Minibinder design against a DUF4286 family protein from Mesonia

The binder covered the edge and one face of a β-sheet in the target, a DUF4286 family protein from Mesonia. Its strands paired with the edge strand, and its first helix lay across the face, where hydrophobic and small polar side chains sit beside an acidic loop. Every statement about binding here rests on computed structures and outcomes, with nothing measured.

Target sequence: MFIFNITVNIQEDIQEAWVDWVKHTYMPRMLSLDTFSKAVMTRVLVEEEMGGYTYSIQYTVPNKTKLESFRAKNKNPLGETPMLFKDKFVYFTTELHIIDEQ

Starting binder, 65 residues: MKVEIEFVGFFKGIPNEPFYKWMKRALIALFGMKEDDPEDLEKMKKAFRLAWEEYVKEQEEKEKQ

The predicted pose of the binder on its target:
């Protein structure tokens, strides 16, 4: 079991719209792919070094082959975002192996 | 849940010092990375180098369009 995680910092003026878009558009779109079985969005409690707000979106992936296939085919993991968000967010992604789960 | 980071990839943003500090703090908060662990520190530095390389490549491509 693996995780594809996106960590995003968004400007404060788009927070409400961005959270709404993730909940109602982005996460459902990603879950409609064969790649992901679960999605969780959390707010990451980090100091305000950059300002704004930090979120994590974690997708569960059943095997490494699906994860590698997704990475090879999808160079823009957020896809097309609304113009309202242009130049108002930064992100990086991480891929994780689940070692233990209780 | 216990996890190991296998890959840090895809970046958006200018990979300056504020970005690096933010990325580092997020990795600590989300995945329990430790700045005083040489292995974790090297992973964080590698992630920053990849972000910088990706940014430079994108700037070069924009100038050619």
């Amino acid at each position: 079991m693996f995780i594809f995680n996106i960590t995003v910092n968004i400007q404060e003026d788009i927070q409400e719209a961005w959270v709404d878009w993730v909940k109602h558009t982005y996460m459902p779109r990603m879950l409609s792919l064969d790649t992901f079985s679960k999605a969780v969005m959390t707010r990451v409690l980090v100091e305000e070094e950059m300002g704004g707000y930090t979120y994590s979106i974690q997708y569960t992936v059943p095997n490494k082959t699906k994860l590698e296939s997704f990475r090879a085919k999808n160079k823009n993991p957020l896809g097309e975002t609304p113009m309202l968000f242009k130049d108002k967010f930064v992100y990086f992604t991480t891929e994780l192996h689940i070692i233990d789960e209780q | 849940m216990k996890v190991e980071i296998e890959f840090v990839g895809f970046f958006k943003g200018i990979p300056n010092e504020p970005f690096y500090k933010w990325m580092k703090r997020a990795l600590i908060a989300l995945f329990g990375m430790k700045e005083d662990d040489p292995e974790d520190l090297e992973k964080m530095k590698k992630a920053f180098r990849l972000a910088w390389e990706e940014y430079v490549k994108e700037q070069e491509e924009k100038e050619k369009q």

Each round applied a set of swaps to the reference, meaning the best design up to that point. Swaps were carried forward only where stated, and positions always refer to the binder.

Round 1 swapped V to F at position 3 and W to M at position 22, and ranked worse. In the first helix, W22 had filled a broad patch including target T7, N9, M50, V90 and F92, and hydrogen-bonded to T54. Methionine touched only target E48 and F92, while F3 kept target L96 but lost I98. Removing the large indole probably cost more, though neither swap was tested alone.

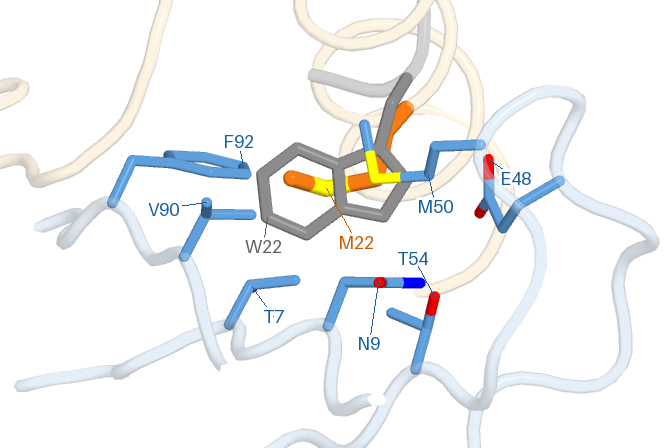
W to M at position 22 near target T7, T54, V90 and F92, with the old side chain gray, the new one orange and target residues blue. Each close-up shows one of several predicted models, with close polar atoms joined by dashes; the text follows the consensus of the predictions, so the two can differ.

Round 2 combined E to D at position 4, E to Y at position 6, P to F at position 18 and L to P at position 27, for a large predicted loss. The complex could not be modelled reliably, so the new contacts were unknown. Tyrosine could not replace E6's salt bridge to target K64, and proline may have broken the helix where L27 had rested on target F92.

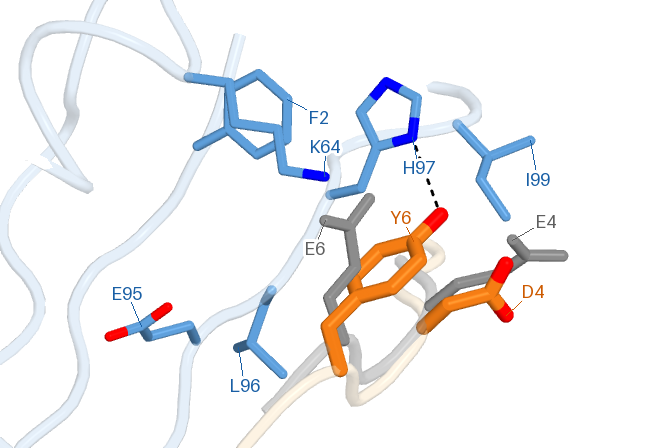
E to Y at position 6 and E to D at position 4, with target K64, E95, H97 and I99.

In round 3, I to R at position 5 and F to K at position 7 came out behind in the prediction. Both strand residues kept their partners, target L96 and E95 respectively. However, R5 brought charge against a leucine and K7 sat near the positive target R71, both plausibly unfavorable.

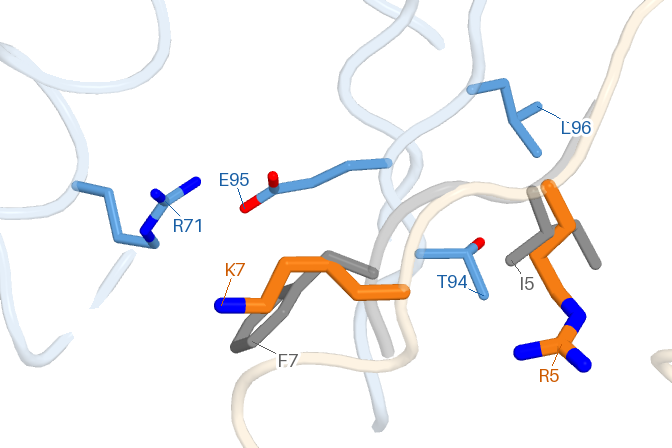
F to K at position 7 and I to R at position 5, with target R71, E95 and L96.

Round 4, F to Y at position 7 with A to K at position 29, ranked far worse. Y7 lost the backbone hydrogen bond to target E95 and lay against T94 and L96. A29 had grazed target V44 and V46, whereas lysine found no lasting partner, and binder R25 lost its salt bridge to target E49. Both the strand and the helix seemed disturbed.

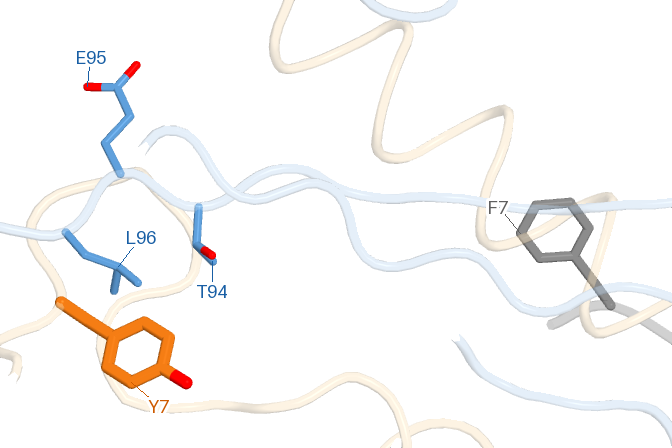
F to Y at position 7 with target T94, E95 and L96, the old binder overlaid on the new pose.

Round 5 swapped G to A at position 9, F to G at position 11, L to R at position 27 and F to Y at position 31, and the set was predicted to be harmful. A9 kept the backbone bond to target T93, and Y31 added hydrogen bonds to target N5 and T94. But glycine left target F92 less covered, R27 placed a charge against that ring, and binder F10 lost target R71, K75 and P77. These changes apparently outweighed the new bonds.

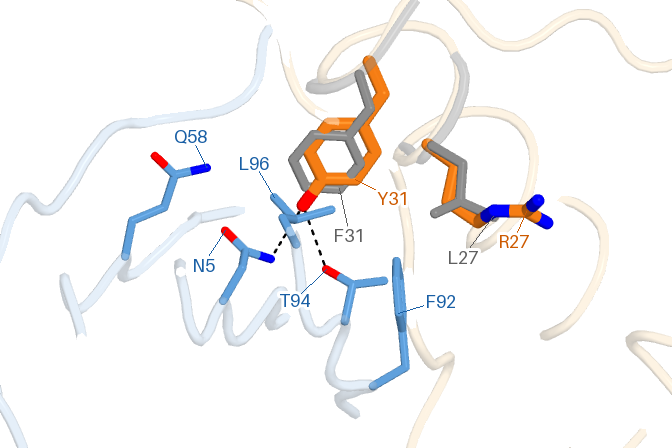
F to Y at position 31 and L to R at position 27, with target N5, F92, T94 and L96.

With E to Q at position 4 and K to L at position 12, round 6 gave a predicted loss. Both strand residues kept their packing and their backbone bonds, to target H97 and Y91 respectively, so local contacts did not explain it. Elsewhere, binder K21 replaced R25 in the salt bridge to target E49.

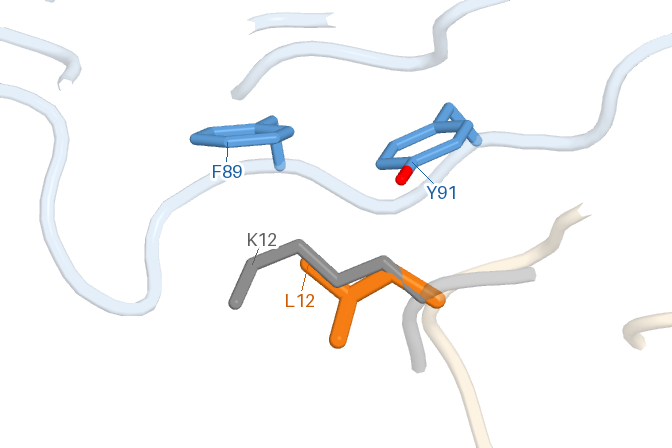
K to L at position 12 beside target F89 and Y91.

Round 7 paired F to Y at position 7 with R to S at position 25 and ranked about level. This time Y7 kept the backbone bond to target E95 and also touched R71. Serine traded salt bridges with target E47 and E49 for a hydrogen bond to the E48 backbone. Those bridges thus looked dispensable, and K29 became the likelier cause of the round 4 loss.

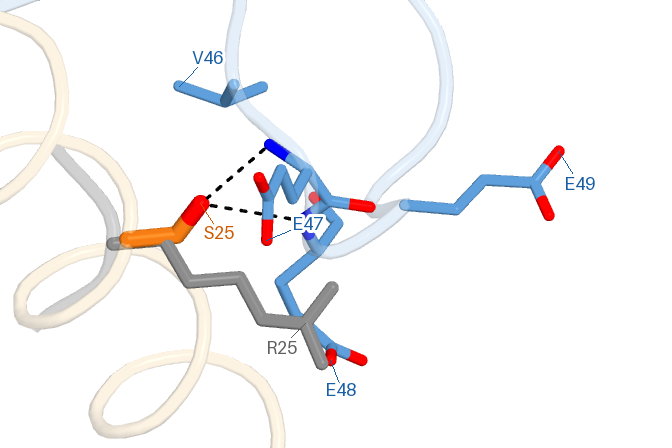
R to S at position 25 beside target V46, E47, E48 and E49.

Round 8 tried V to P at position 3 and F to Y at position 7, and ranked worse. Y7 sat as in the previous round, while P3 kept target L96 and lost I98. Proline, which lacks a backbone NH and fits strands poorly, was the more probable cause.

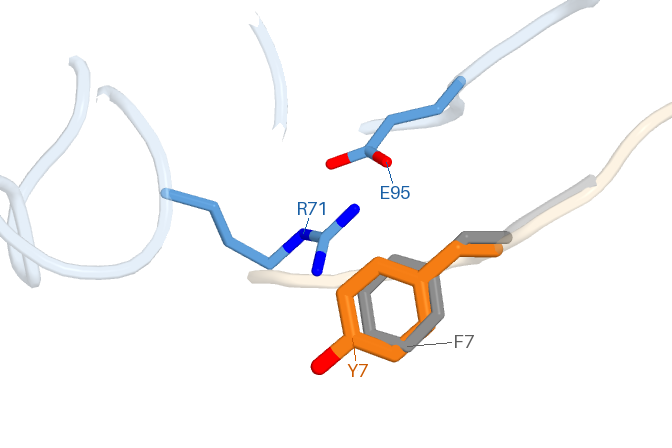
F to Y at position 7 with target R71 and E95.

In round 9, F to Y at position 11 and A to E at position 29 were together predicted to be harmful. The second-strand ring moved from target F92 to F89 and V90. E29 pressed on target V44 and V46, putting an acid against hydrophobic residues next to the acidic loop. Either could have been responsible.

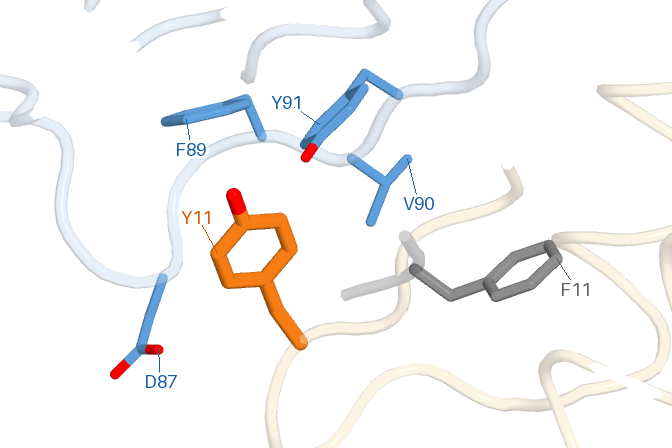
F to Y at position 11 with target F89, V90 and Y91, the old binder overlaid on the new pose.

Round 10, V to G at position 8 with F to Y at position 10, produced a predicted gain. V8 had only brushed the target, whereas G8 formed a backbone bond with target T93, perhaps helped by glycine's flexibility in this loop. Y10 kept the ring against target R71, K75 and P77, added F4 and N76, and hydrogen-bonded to the N74 backbone, which seemed well suited to a hydroxyl. Both swaps entered the reference.

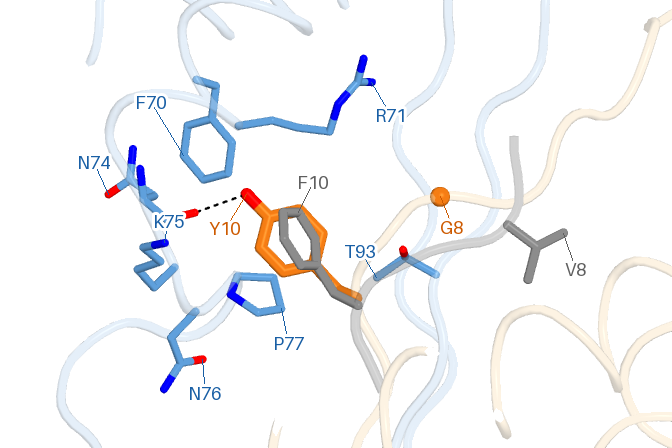
F to Y at position 10 and V to G at position 8, with target R71, N74, K75, P77 and T93.

Round 11 swapped F to N at position 19 and F to M at position 31, and came out far behind in the prediction. N19 still touched target V90, but with a small polar group. M31 kept only T94 of the target N5, T94 and L96 patch, and binder Y10 lost its bond to target N74. Removing these aromatic rings may have loosened the helix and its surroundings.

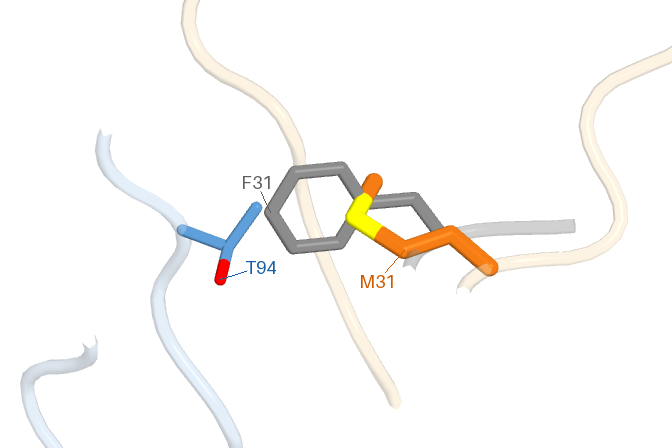
F to M at position 31 with target T94, the old binder overlaid on the new pose.

Round 12 brought M to L at position 23, A to S at position 26, L to Q at position 30 and K to L at position 43, and ranked better. L23 and S26 stayed on target F92, and position 43, in the second helix, remained off the interface. Like leucine, Q30 packed against target T7 and V44, but its amide also hydrogen-bonded to T7 and S56. Satisfying those hydroxyls was a plausible benefit, though it was not isolated. All four swaps joined the reference.

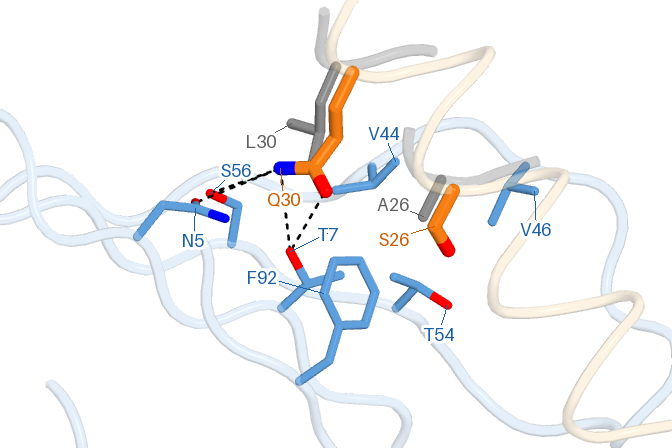
L to Q at position 30 and A to S at position 26, with target T7, V44, S56 and F92.

In round 13, G to A at position 8 and Q to N at position 30 led to a predicted loss. A8 kept the bond to target T93 and even added contacts, including F4 and R71. N30 retained only target V44, suggesting that the shorter amide could not reach T7 and S56.

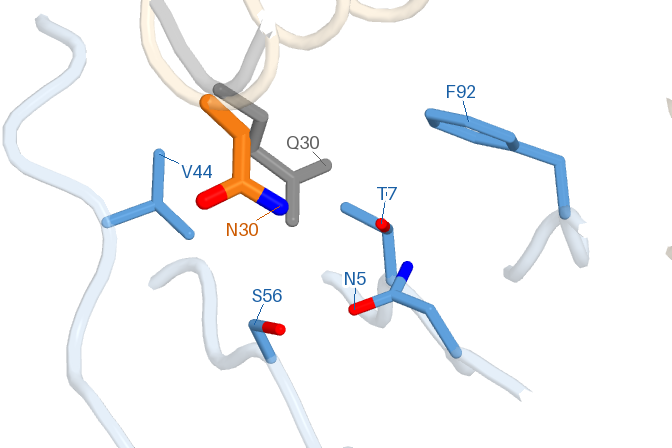
Q to N at position 30 with target T7, V44 and S56.

Round 14, F to W at position 11 and S to Y at position 26, was predicted to be very harmful. W11 remained on target F92. Y26 hydrogen-bonded to target N5 and T7, but binder Q30 lost its own bond to T7, L27 left target F92, and W22 left target Y91. The bulky ring probably crowded its helix neighbors.

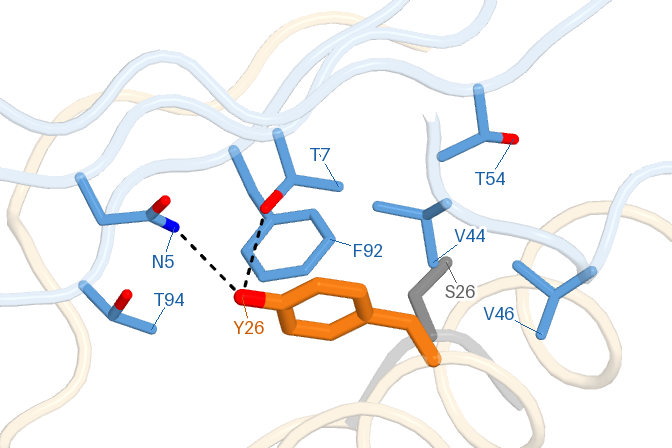
S to Y at position 26 with target N5, T7, V44 and F92.

Round 15 combined V to L at position 3, F to L at position 11, P to V at position 18 and E to L at position 61, and ranked worse. The binder shifted: L3 left target L96 and I98, L11 moved from target F92 toward F89 and V90, and binder K2 lost its backbone bonds to target I99 and D100. V18 settled against target E49 and M50, while L61 made no lasting contact. No single swap could be blamed for the slip.

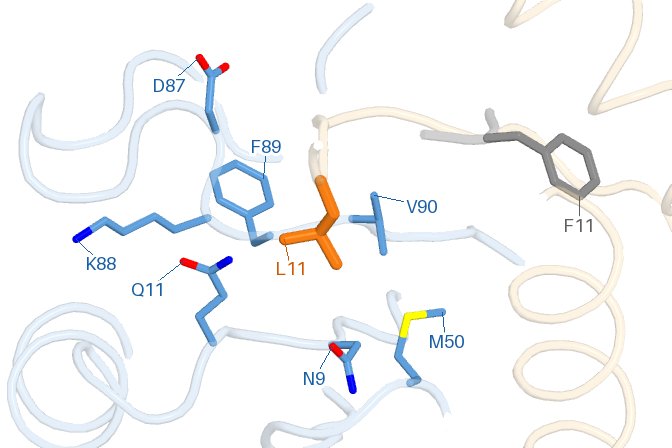
F to L at position 11 with target Q11, K88, F89 and V90, the old binder overlaid on the new pose.

Round 16 swapped E to N at position 4, G to N at position 9, Y to E at position 10 and K to W at position 12, with a large predicted loss. The strand pairing slid, leaving N4 bonded to target T93 instead of H97. N9 and E10 found no stable partners, and W12 moved from target F89 and Y91 to Q11 and K88. Losing the tyrosine's extensive packing likely contributed.

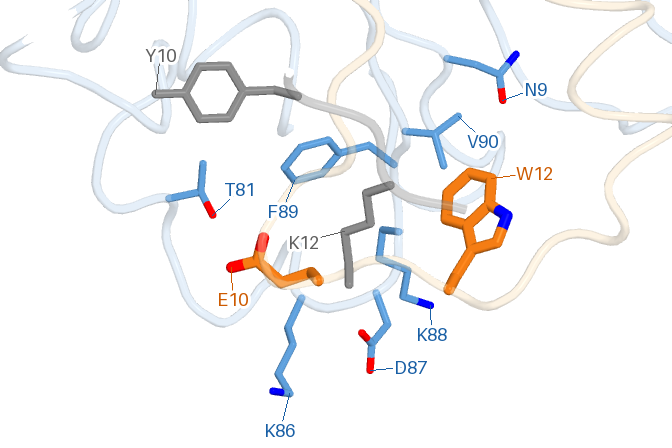
Y to E at position 10 and K to W at position 12, with target K88, F89 and V90, the old binder overlaid on the new pose.

In round 17, E to T at position 6 and K to N at position 21 came out behind in the prediction. T6 kept the backbone bond to target E95 and removed a close approach of like charges, while N21 added a hydrogen bond to target E49. Binder E4 lost a side-chain bond to target H97, but the contacts offered no clear explanation.

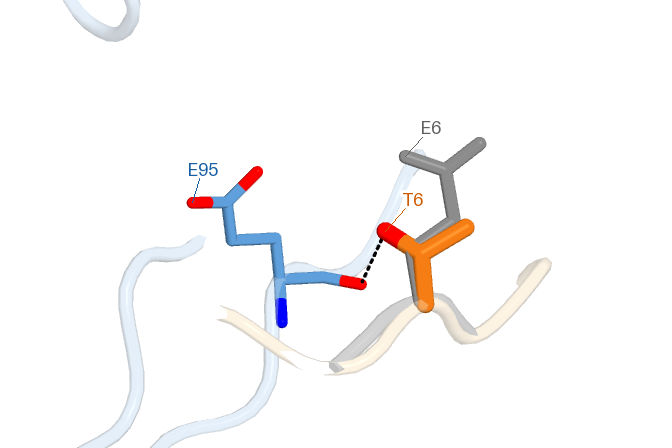
E to T at position 6 beside target E95.

Round 18, V to Y at position 3 with I to L at position 5, was predicted to be helpful. L5 covered target T94 and L96 as isoleucine had. Y3 kept target L96 but gave up H97 and I98, and binder E4 again lost its side-chain bond to target H97. The contacts did not account for the gain, and both swaps passed into the reference.

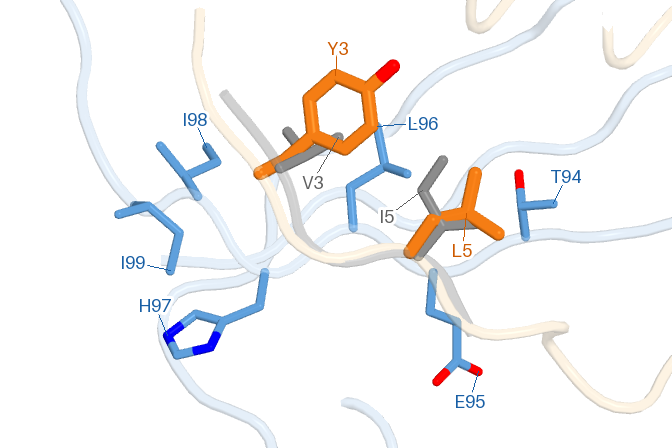
V to Y at position 3 and I to L at position 5, with target T94, L96, H97 and I98.

Round 19 paired K to Y at position 12 with P to V at position 18 and ranked far worse. Y12 lost target F89 and the backbone bond to Y91, touching V90 instead, and V18 lay against target E49 and M50. The binder shifted, and its K2 came unpaired from target I99. Both designs containing V18 had slipped, as had both with an aromatic at position 12, so either swap was suspect.

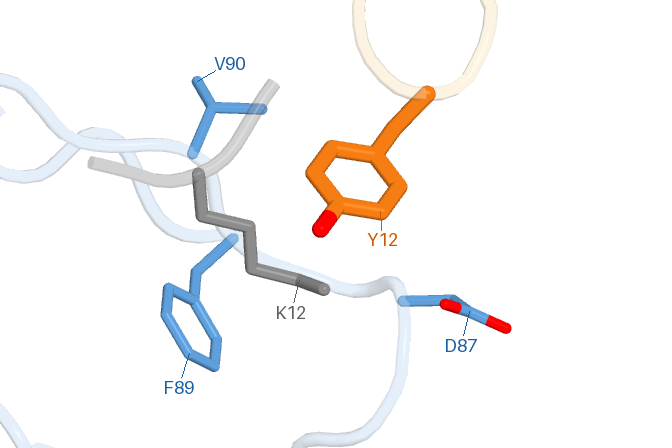
K to Y at position 12 with target D87, F89 and V90, the old binder overlaid on the new pose.

The best design was the round 18 reference, carrying the swaps from rounds 10, 12 and 18. It ranked far better than the start, with a confidently predicted interface.

Final binder: MKYELEFGGYFKGIPNEPFYKWLKRSLIAQFGMKEDDPEDLELMKKAFRLAWEEYVKEQEEKEKQ

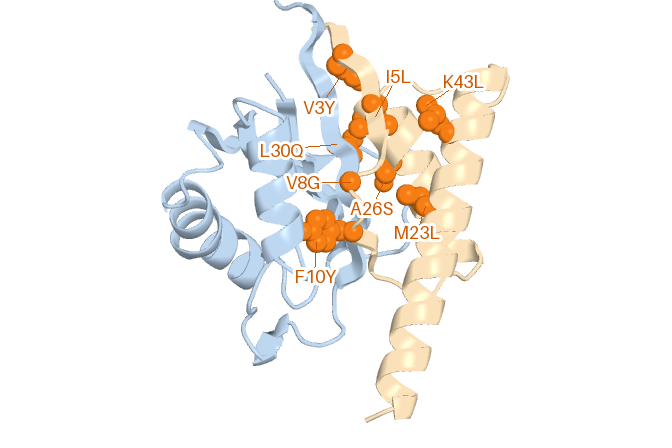
The whole final complex, with the target pale blue, the binder pale orange and side chains that differ from the start as orange spheres.

Overall, the predictions favored unbroken backbone pairing from binder positions 2, 4, 6, 8, 10 and 12 to the target strand between Y91 and D100. Along it, they favored tyrosine and leucine at positions 3 and 5 over target L96, glycine at 8, and tyrosine at 10 reaching the target N74 backbone. On the sheet face, the preferred designs had tryptophan at 22, phenylalanine at 11, 19 and 31, leucine at 23 and 27 against target F92, a small residue at 26, and glutamine at 30 to reach target T7 and S56.

Because swaps always came in groups, these preferences remained inferences. With that caution, the predictions argued against proline in the first strand or mid-helix, charges at positions 5, 7, 27 and 29, bulk at 26, and replacing binder K12 or P18. Added hydrogen bonds did not rescue designs that lost packing elsewhere.